# Mutating a nanobody against 4-carboxymuconolactone decarboxylase

Target, 4-carboxymuconolactone decarboxylase from Actinomycetes: MNSDEQYERGLEALRQAAGGAGQRLLDTLADVSPELSYRSVAWSYGDLYVRPQLARRDRELLTLGILTGLGGADAQLEVHVNGALNAGLTPGEIVEALLQSVVYCGVPRAVNATLVAKKVFAERNMLPVPTTAAG

Starting nanobody, numbered sequentially along the chain: QVKLQESGGGLVQPGGSLRLSCASSVPVRYIIKMGWYRQAPGKQRELVAGIYQFGGTKYADSVKGRFTISRDDAKNTVFLQMNSLTTEDTAVYYCNAKGFRSGELYEYWGQGTQVTVSS

Predicted structure:
């Protein structure tokens, strides 16, 4: 597969996975680092995120955990909360994954990531997040 | 090889409108940014309006509210609708594109189209 085909596959995968949030973020890079915008599409979405070894919803859960632990990645968290929803994860599942992150990266990072998720849920009219009932 | 072809320039009275077109020989969806620059006699070339790969837009302050940039992916064409023109808008307008082909960054310029606003 040549680089143009990989890039084209990446553009379609970006549209399906991250949607407008990812696209808007990449547009902001065009005047500063068009190479970073290109490689984000070609390498992440056109190569890694389409690999069959892990389903996209599982990849999004992993990505949310990593970004939460890094800190300072609110723009990327917003993209990937949208990506998780587009992959079929529910707001409850996303919140649970962010809660689990407390054990490894502490309350402040988990709270910050949860507030980013809240912003995305609000924009999609998905608040309040339903509480899980036993049963 | 990428070619950009401008059209739609001409002579117009103050207050009038023109629509510039820039046709691209490659699909505009592969282009990171496309836009219009202008150069009046004795002045430096300046950005007028830009449209980014995923639909974001940017305008020079002097044209905000009067000019609109848009894109038609099916026609591989970017448009600049220019309304409420003044003599200060008289310039050669150039189409510009930046994008990737075969992993390499490129930048292309059109040959320019003259816009003249006079009574």
């Amino acid at each position: 597969m040549n680089s143009d085909e990989q890039y084209e596959r990446g553009l379609e995968a970006l549209r399906q996975a991250a949607g407008g949030a990812g696209q808007r973020l990449l547009d902001t890079l065009a005047d500063v680092s068009p190479e970073l915008s290109y490689r984000s599409v070609a390498w992440s979405y056109g190569d890694l995120y389409v690999r069959p070894q892990l389903a996209r919803r599982d990849r999004e859960l992993l990505t949310l955990g990593i970004l939460t632990g890094l800190g300072g990645a609110d723009a990327q968290l917003e993209v990937h909360v949208n990506g998780a929803l587009n992959a079929g994860l529910t707001p409850g599942e996303i919140v649970e994954a962010l809660l689990q992150s407390v054990v490894y990266c502490g309350v402040p990072r988990a709270v910050n990531a949860t507030l980013v998720a809240k912003k995305v849920f609000a924009e999609r009219n998905m608040l309040p997040v339903p509480t899980t009932a036993a049963g | 090889q990428v070619k950009l072809q401008e059209s739609g320039g001409g002579l117009v009275q103050p207050g009038g409108s023109l629509r510039l077109s820039c046709a691209s020989s490659v699909p505009v969806r592969y282009i990171i940014k496309m836009g219009w620059y202008r150069q009046a006699p004795g002045k430096q070339r300046e950005l007028v309006a830009g449209i980014y790969q995923f639909g974001g837009t940017k305008y020079a302050d002097s044209v905000k509210g009067r000019f609109t940039i848009s894109r038609d992916d099916a026609k591989n064409t970017v448009f600049l609708q220019m309304n409420s023109l003044t003599t200060e808008d008289t310039a050669v307008y150039y189409c510009n594109a930046k994008g990737f082909r075969s992993g390499e960054l490129y930048e292309y310029w059109g040959q320019g189209t003259q816009v003249t606003v006079s009574s």

All structures and outcomes here are computed, so statements about binding reflect modelled interfaces rather than measurements.

1. How does p.Tyr52Pro/p.Phe100Gly compare with the starting parent sequence? Result: It scores far below, with no reliable pose. In the parent, Tyr52 in CDR2 lies against target Asp27, Ala30 and Asp31, hydrogen-bonding to Asp31, while Phe100 in CDR3 covers target Pro34, Glu35 and Tyr38. Removing both rings probably sacrifices too much contact surface.

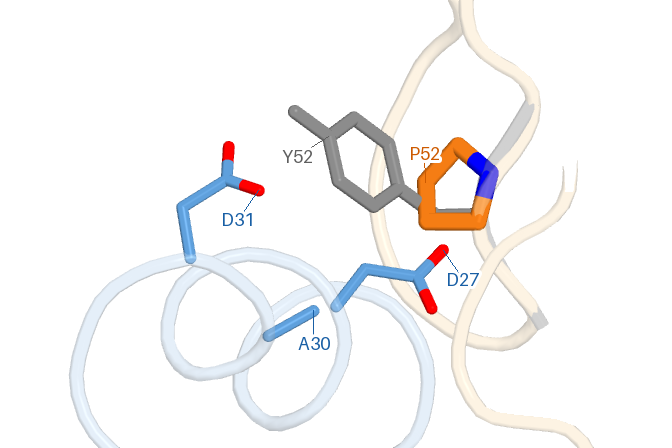
The p.Tyr52Pro site, laid onto the parent's pose near target Asp27, Ala30 and Asp31, with the old side chain gray, the new one orange and target residues blue. Only one of the repeated predictions is pictured each time, with dashes for its possible hydrogen bonds; the text follows the consensus of the predictions, so the two can differ.

2. What follows from p.Tyr52Gly/p.Phe100Leu/p.Ser102Gly? Result: Affinity is expected to fall sharply, and the nanobody cannot be placed with confidence. The same rings are gone, and leucine may be a poor substitute for the flat face of Phe100. Ser102 bonded to target Asp4 through its backbone, which glycine could loosen.

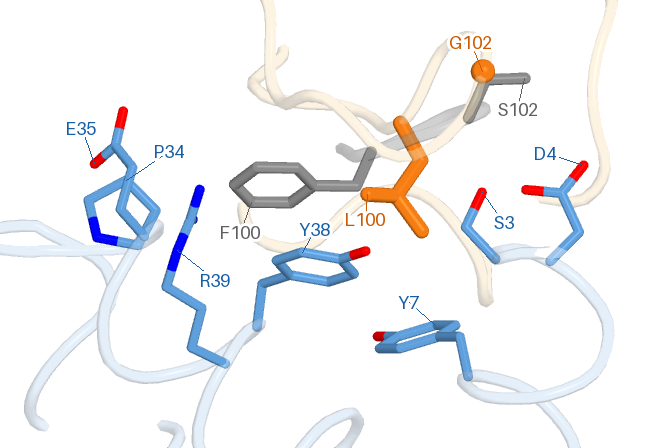
Close-up of p.Phe100Leu/p.Ser102Gly with target Asp4, Pro34, Glu35 and Tyr38.

3. What does p.Tyr52Lys/p.Gly56Tyr do in CDR2? Result: The mutant scores far below the parent sequence and lacks a convincing pose. Lysine might seem suited to the target's aspartates, but it replaces Tyr52's packing surface. A bulky ring at 56 might also disturb the backbone hydrogen bond from Gly56 to target Asp27.

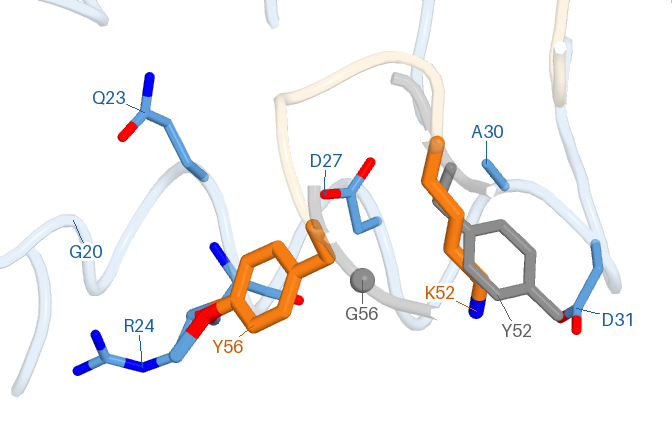
Close-up of p.Tyr52Lys/p.Gly56Tyr with target Asp27, Ala30 and Asp31.

4. How does p.Phe54Leu/p.Gly56Met/p.Ser102Gly fare? Result: A large reduction in affinity is predicted, without a dependable pose. The parent's Phe54 in CDR2 nestles among target Leu11, Leu14, Gln23, Leu26 and Asp27. Leucine may underfill this partly hydrophobic site, though the other mutations could contribute.

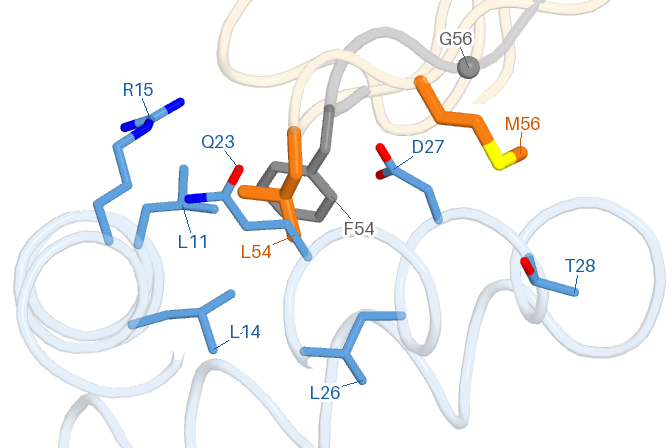
Close-up of p.Phe54Leu/p.Gly56Met with target Leu11, Leu14, Leu26 and Asp27.

5. What is the effect of p.Tyr52Thr/p.Gly56Ser? Result: It scores about level with the parent sequence, which is retained. Both new hydroxyl-bearing residues hydrogen-bond to target Asp27, and the nanobody's Ile32 gains contact with target Pro34. Against this, Lys33 loses its salt bridge to target Asp31, Phe54 leaves target Leu26, and Gly55 loses its backbone bond to Asp27. Gains and losses appear to cancel.

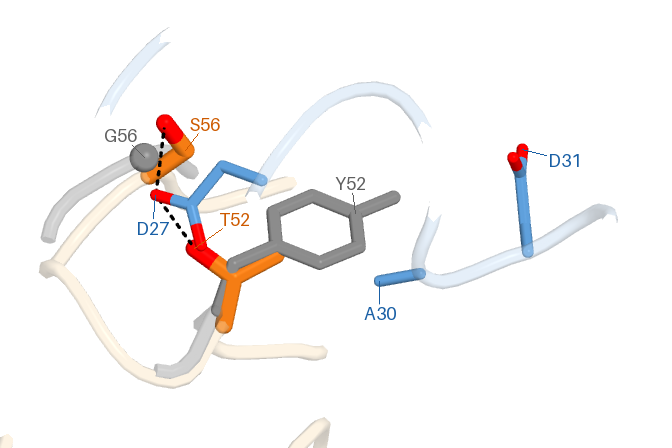
Close-up of p.Tyr52Thr/p.Gly56Ser with target Asp27, Ala30 and Asp31.

6. Where does p.Tyr30Arg/p.Tyr52Met rank? Result: This pair is expected to enhance affinity and becomes the parent sequence. In CDR1, Tyr30 touched target Tyr7 and hydrogen-bonded to Glu8; Arg30 instead forms a salt bridge with that glutamate. Met52 rests only on target Asp27, and Ile32 reaches target Pro34. The new charge pairing may help outweigh the loss of Lys33's bridge to target Asp31.

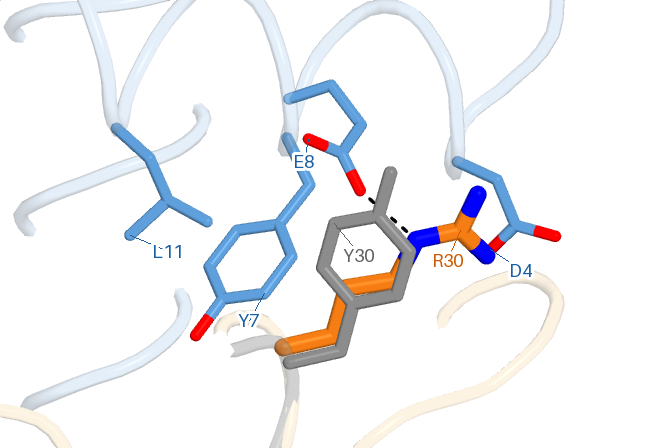
Close-up of p.Tyr30Arg with target Tyr7 and Glu8.

7. What happens with p.Arg30Ile/p.Lys33Arg/p.Arg101Lys? Result: It scores above the parent sequence, and all three mutations carry forward. Ile30 gives up the salt bridge but packs against target Glu8 and Leu11, so a charge is not required here. Arg33 presses against target Ala30 and Asp31, which lysine only grazed. In CDR3, Lys101 forms a salt bridge with target Asp4, which arginine scarcely reached. Any of these could drive the gain.

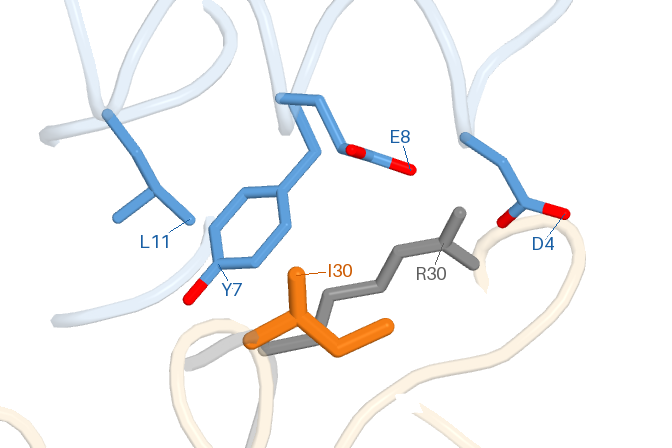
Close-up of p.Arg30Ile with target Glu8 and Leu11.

8. How does the interface respond to p.Gln53Lys/p.Phe54Leu/p.Leu105Ile? Result: Predicted affinity drops steeply, and no trustworthy pose emerges. The parent's Gln53 hydrogen-bonds to target Tyr7, and Leu105 in CDR3 leans on target Pro34. Both contacts are put at risk, and leucine at 54 is again a suspect.

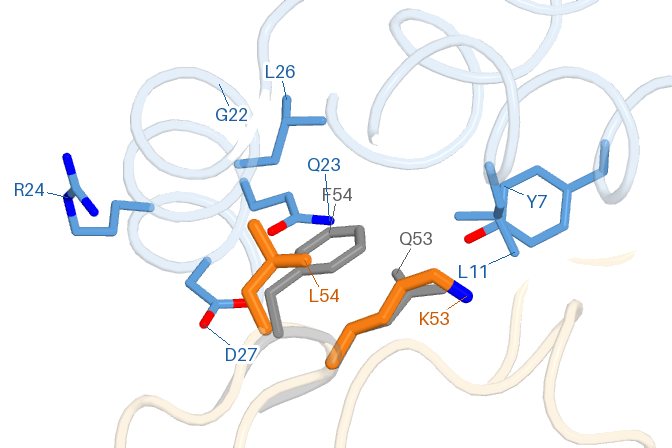
The p.Gln53Lys/p.Phe54Leu sites, laid onto the parent's pose near target Tyr7, Leu11, Leu26 and Asp27.

9. What does p.Arg29Gly/p.Ile32Trp do in CDR1? Result: The mutant falls far below the parent sequence, with its placement uncertain. Glycine cannot make Arg29's salt bridge to target Glu8. Tryptophan may also be too large for the spot where Ile32 meets target Ala30 and Pro34.

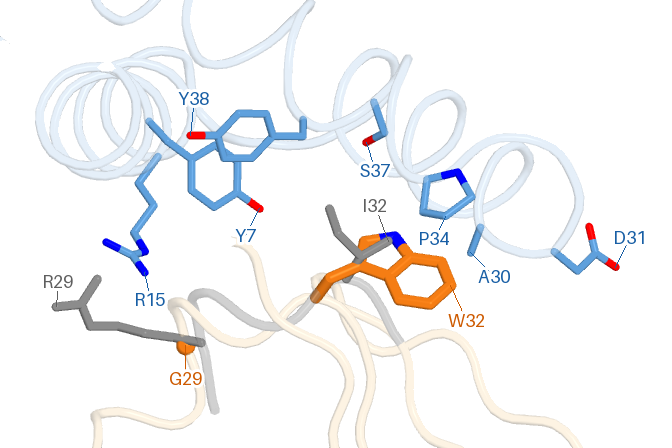
Close-up of p.Arg29Gly/p.Ile32Trp with target Ala30, Pro34 and Tyr38.

10. How does p.Ile30Leu/p.Gly56Met compare? Result: Enhanced affinity is expected, and this becomes the parent sequence. Leu30 stays against target Glu8 but no longer reaches Leu11. Met56 keeps the backbone bond to target Asp27 and adds packing against Asp27 and Thr28, a plausible source of the gain. Methionine at 56 also appears in mutant 4, so the accompanying mutations and background evidently matter.

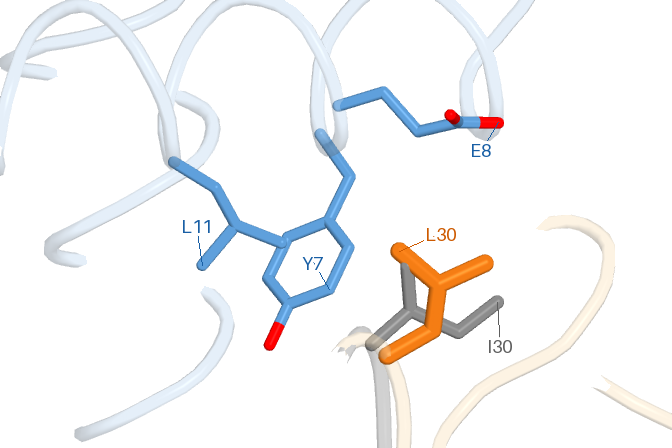
Close-up of p.Ile30Leu with target Tyr7, Glu8 and Leu11.

11. What comes of p.Gly55Gln/p.Lys58Arg/p.Ser102Ala? Result: It scores below the parent sequence. Positions 55 and 102 keep their backbone bonds to target Asp27 and Asp4, respectively, and Arg58 in CDR2 preserves lysine's salt bridge to target Asp31. Met56 slips away from target Thr28, but otherwise the contacts offer little explanation.

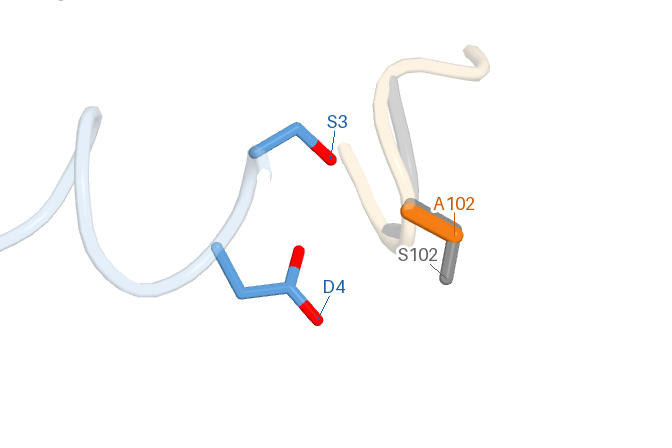
Close-up of p.Ser102Ala with target Ser3 and Asp4.

12. What is the outcome for p.Arg29Ile/p.Leu105Val? Result: The pair is expected to reduce affinity greatly. Ile29 loses the salt bridge to target Glu8 and merely brushes Leu11. CDR3 gains contacts: Val105 adds target Glu35 to Pro34, Phe100 reaches Tyr7, and Gly103's backbone bonds to Tyr38 and Arg39. However, the nanobody's Ile32, Arg33 and Met52 lose packing against target Tyr38, Asp31 and Ala30, respectively. The CDR3 gains apparently cannot replace what the other loops lose.

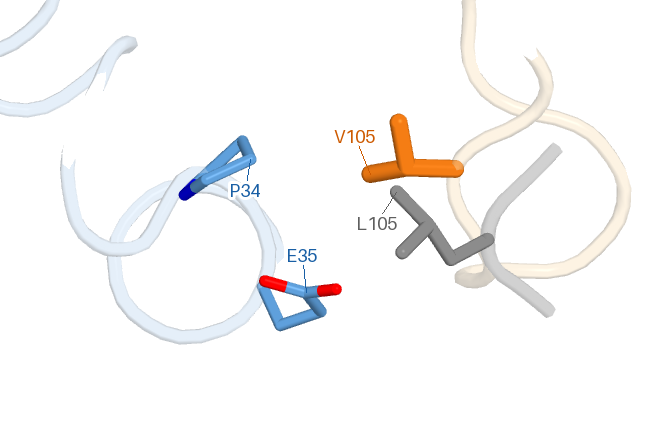
Close-up of p.Leu105Val with target Pro34 and Glu35.

13. Where does p.Leu30Asp/p.Gly55Ser/p.Gly103Ser stand? Result: It scores far below the parent sequence and yields no credible pose. Asp30 would put a negative charge beside target Glu8, probably causing repulsion. Gly55 and Gly103 make backbone bonds to target Asp27 and Ser3, respectively, and serine might alter those loop shapes.

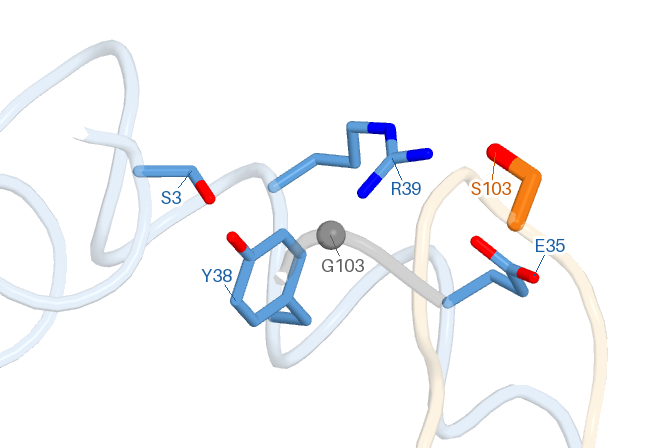
The p.Gly103Ser site, laid onto the parent's pose near target Ser3, Glu35, Tyr38 and Arg39.

14. What does p.Phe100Leu/p.Lys101Pro do in CDR3? Result: Much weaker binding is predicted. Leu100 touches target Tyr7 and Tyr38 but abandons Pro34 and Glu35, which the nanobody's Lys98 and Leu105 now contact. Uncharged Pro101 cannot form the salt bridge to target Asp4, and Gly103 loses its bond to target Ser3. The loop seems to lose its hold on the target's N-terminal end.

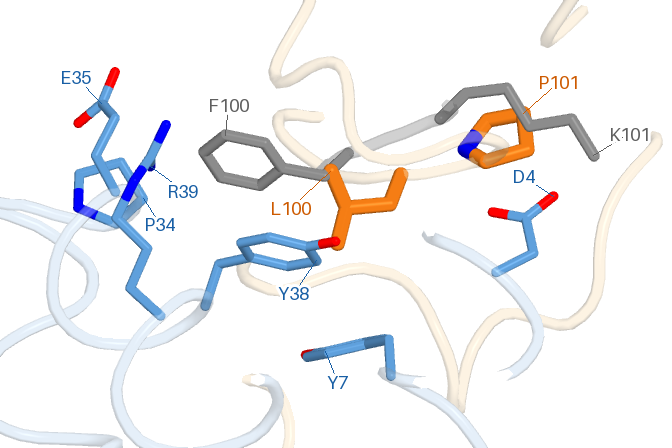
Close-up of p.Phe100Leu/p.Lys101Pro with target Asp4, Tyr7, Pro34 and Tyr38.

15. How does p.Leu30Val/p.Ile32Gln/p.Phe100Pro perform? Result: This mutant scores far below the parent sequence. Val30 touches target Glu8 and Leu11, Gln32 trades packing on target Tyr38 for a hydrogen bond to Pro34's backbone, and Pro100 keeps phenylalanine's partners. The cost may lie elsewhere: despite minor CDR3 gains, Arg29 loses its bridge to target Glu8, while Arg33 and Met52 lose target Asp31 and Ala30, respectively.

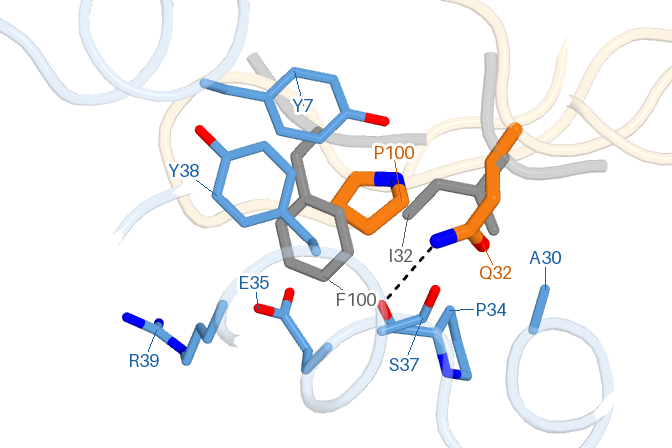
Close-up of p.Ile32Gln/p.Phe100Pro with target Ala30, Pro34, Glu35 and Tyr38.

16. What does p.Met52Tyr/p.Phe54Leu bring? Result: It is expected to reduce affinity severely, and the pose is unresolved. The parent's Met52 now spans target Asp27, Ala30 and Asp31, as tyrosine did at the start. Since tyrosine could occupy that spot, suspicion falls mainly on Leu54, which has yet to appear in a confidently docked mutant.

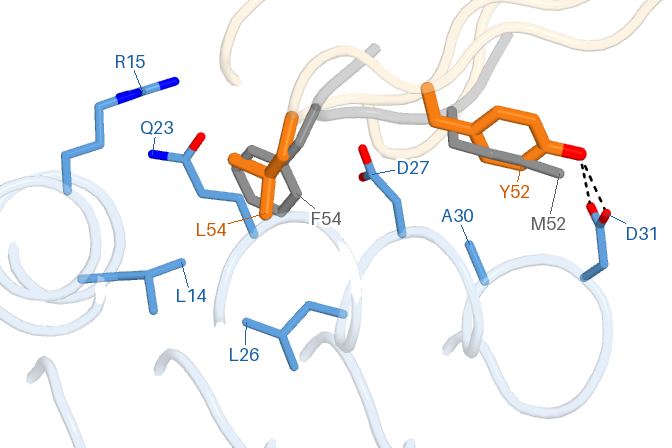
Close-up of p.Met52Tyr/p.Phe54Leu with target Leu14, Leu26, Asp27, Ala30 and Asp31.

17. What effect does p.Phe54Arg/p.Ser102Ala have? Result: The pair scores far below the parent sequence, without a reliable pose. Ala102 keeps its backbone bond to target Asp4 in mutant 11, making Arg54 the likelier cause. Its charge would be poorly accommodated among the target leucines that surround Phe54.

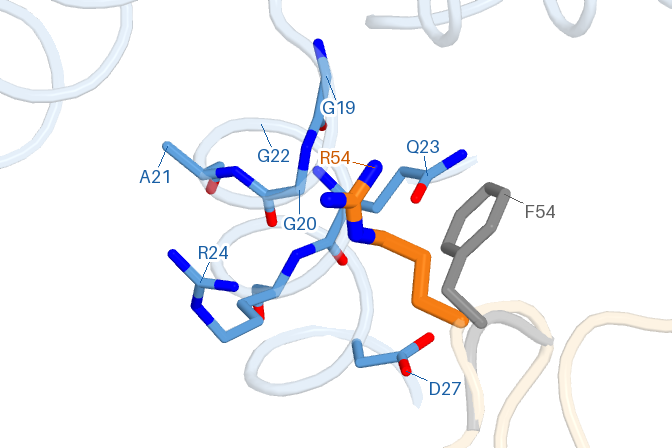
The p.Phe54Arg site, laid onto the parent's pose near target Gln23, Arg24 and Asp27.

18. How does p.Leu30Ile/p.Phe54Trp/p.Lys101Arg compare? Result: Reduced affinity is expected. Ile30 regains target Leu11, but Arg101 loses the salt bridge to target Asp4. Trp54 keeps target Leu14, Gln23 and Asp27 while exchanging Leu11 and Leu26 for Arg15. The larger ring appears to be accommodated, though perhaps less snugly.

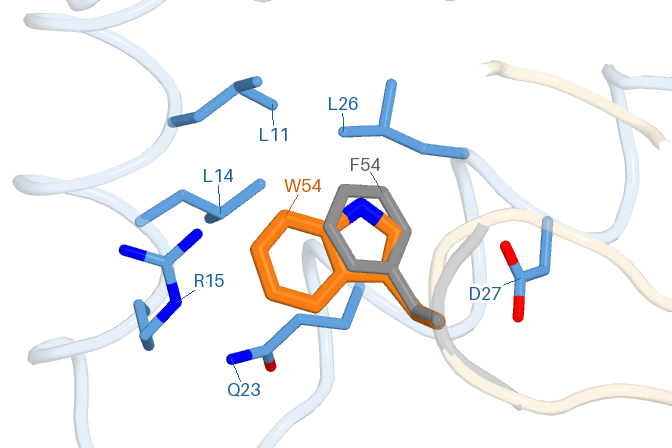
Close-up of p.Phe54Trp with target Leu11, Leu14, Arg15, Leu26 and Asp27.

The best design overall is mutant 10, which differs from the start by p.Tyr30Leu/p.Lys33Arg/p.Tyr52Met/p.Gly56Met/p.Arg101Lys. It scores far above the starting nanobody, and its predicted interface is moderately confident.

Final sequence: QVKLQESGGGLVQPGGSLRLSCASSVPVRLIIRMGWYRQAPGKQRELVAGIMQFGMTKYADSVKGRFTISRDDAKNTVFLQMNSLTTEDTAVYYCNAKGFKSGELYEYWGQGTQVTVSS

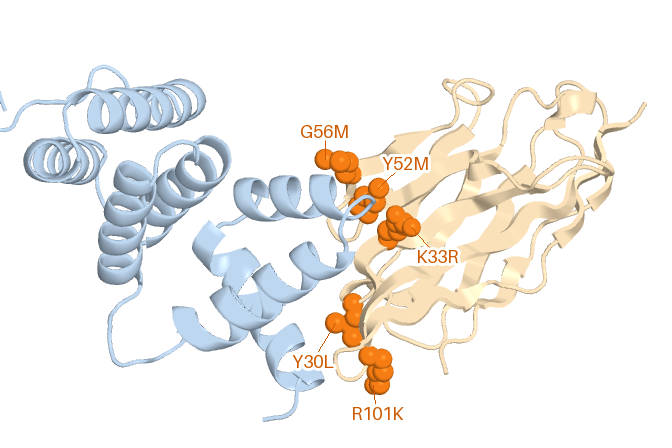
The final complex, with the target pale blue, the nanobody pale orange and side chains that differ from the start as orange spheres.

What does this target want from a binder? The predictions favor aromatic anchors on a largely helical surface: Phe54 among target Leu11, Leu14 and Leu26, and Phe100 over target Pro34, Glu35 and Tyr38. Around them, they favor positive side chains facing the target's acids, with Arg29 at Glu8, Lys58 and Arg33 at Asp31, and Lys101 at Asp4.

Medium-sized hydrophobic side chains suit nanobody positions 30, 32, 52, 56 and 105. Gln53 supplies a hydrogen bond to target Tyr7, while the CDR2 backbone holds target Asp27 and the CDR3 backbone holds target Ser3 and Asp4.

The predictions disfavor replacing either phenylalanine, especially with leucine or arginine at 54. They also disfavor removing the charge at 29, exchanging Lys101, placing an acid at 30 or a bulky ring at 32, and giving up the glycines at 55 and 103. Every mutant combines several mutations, so these individual preferences remain inferences.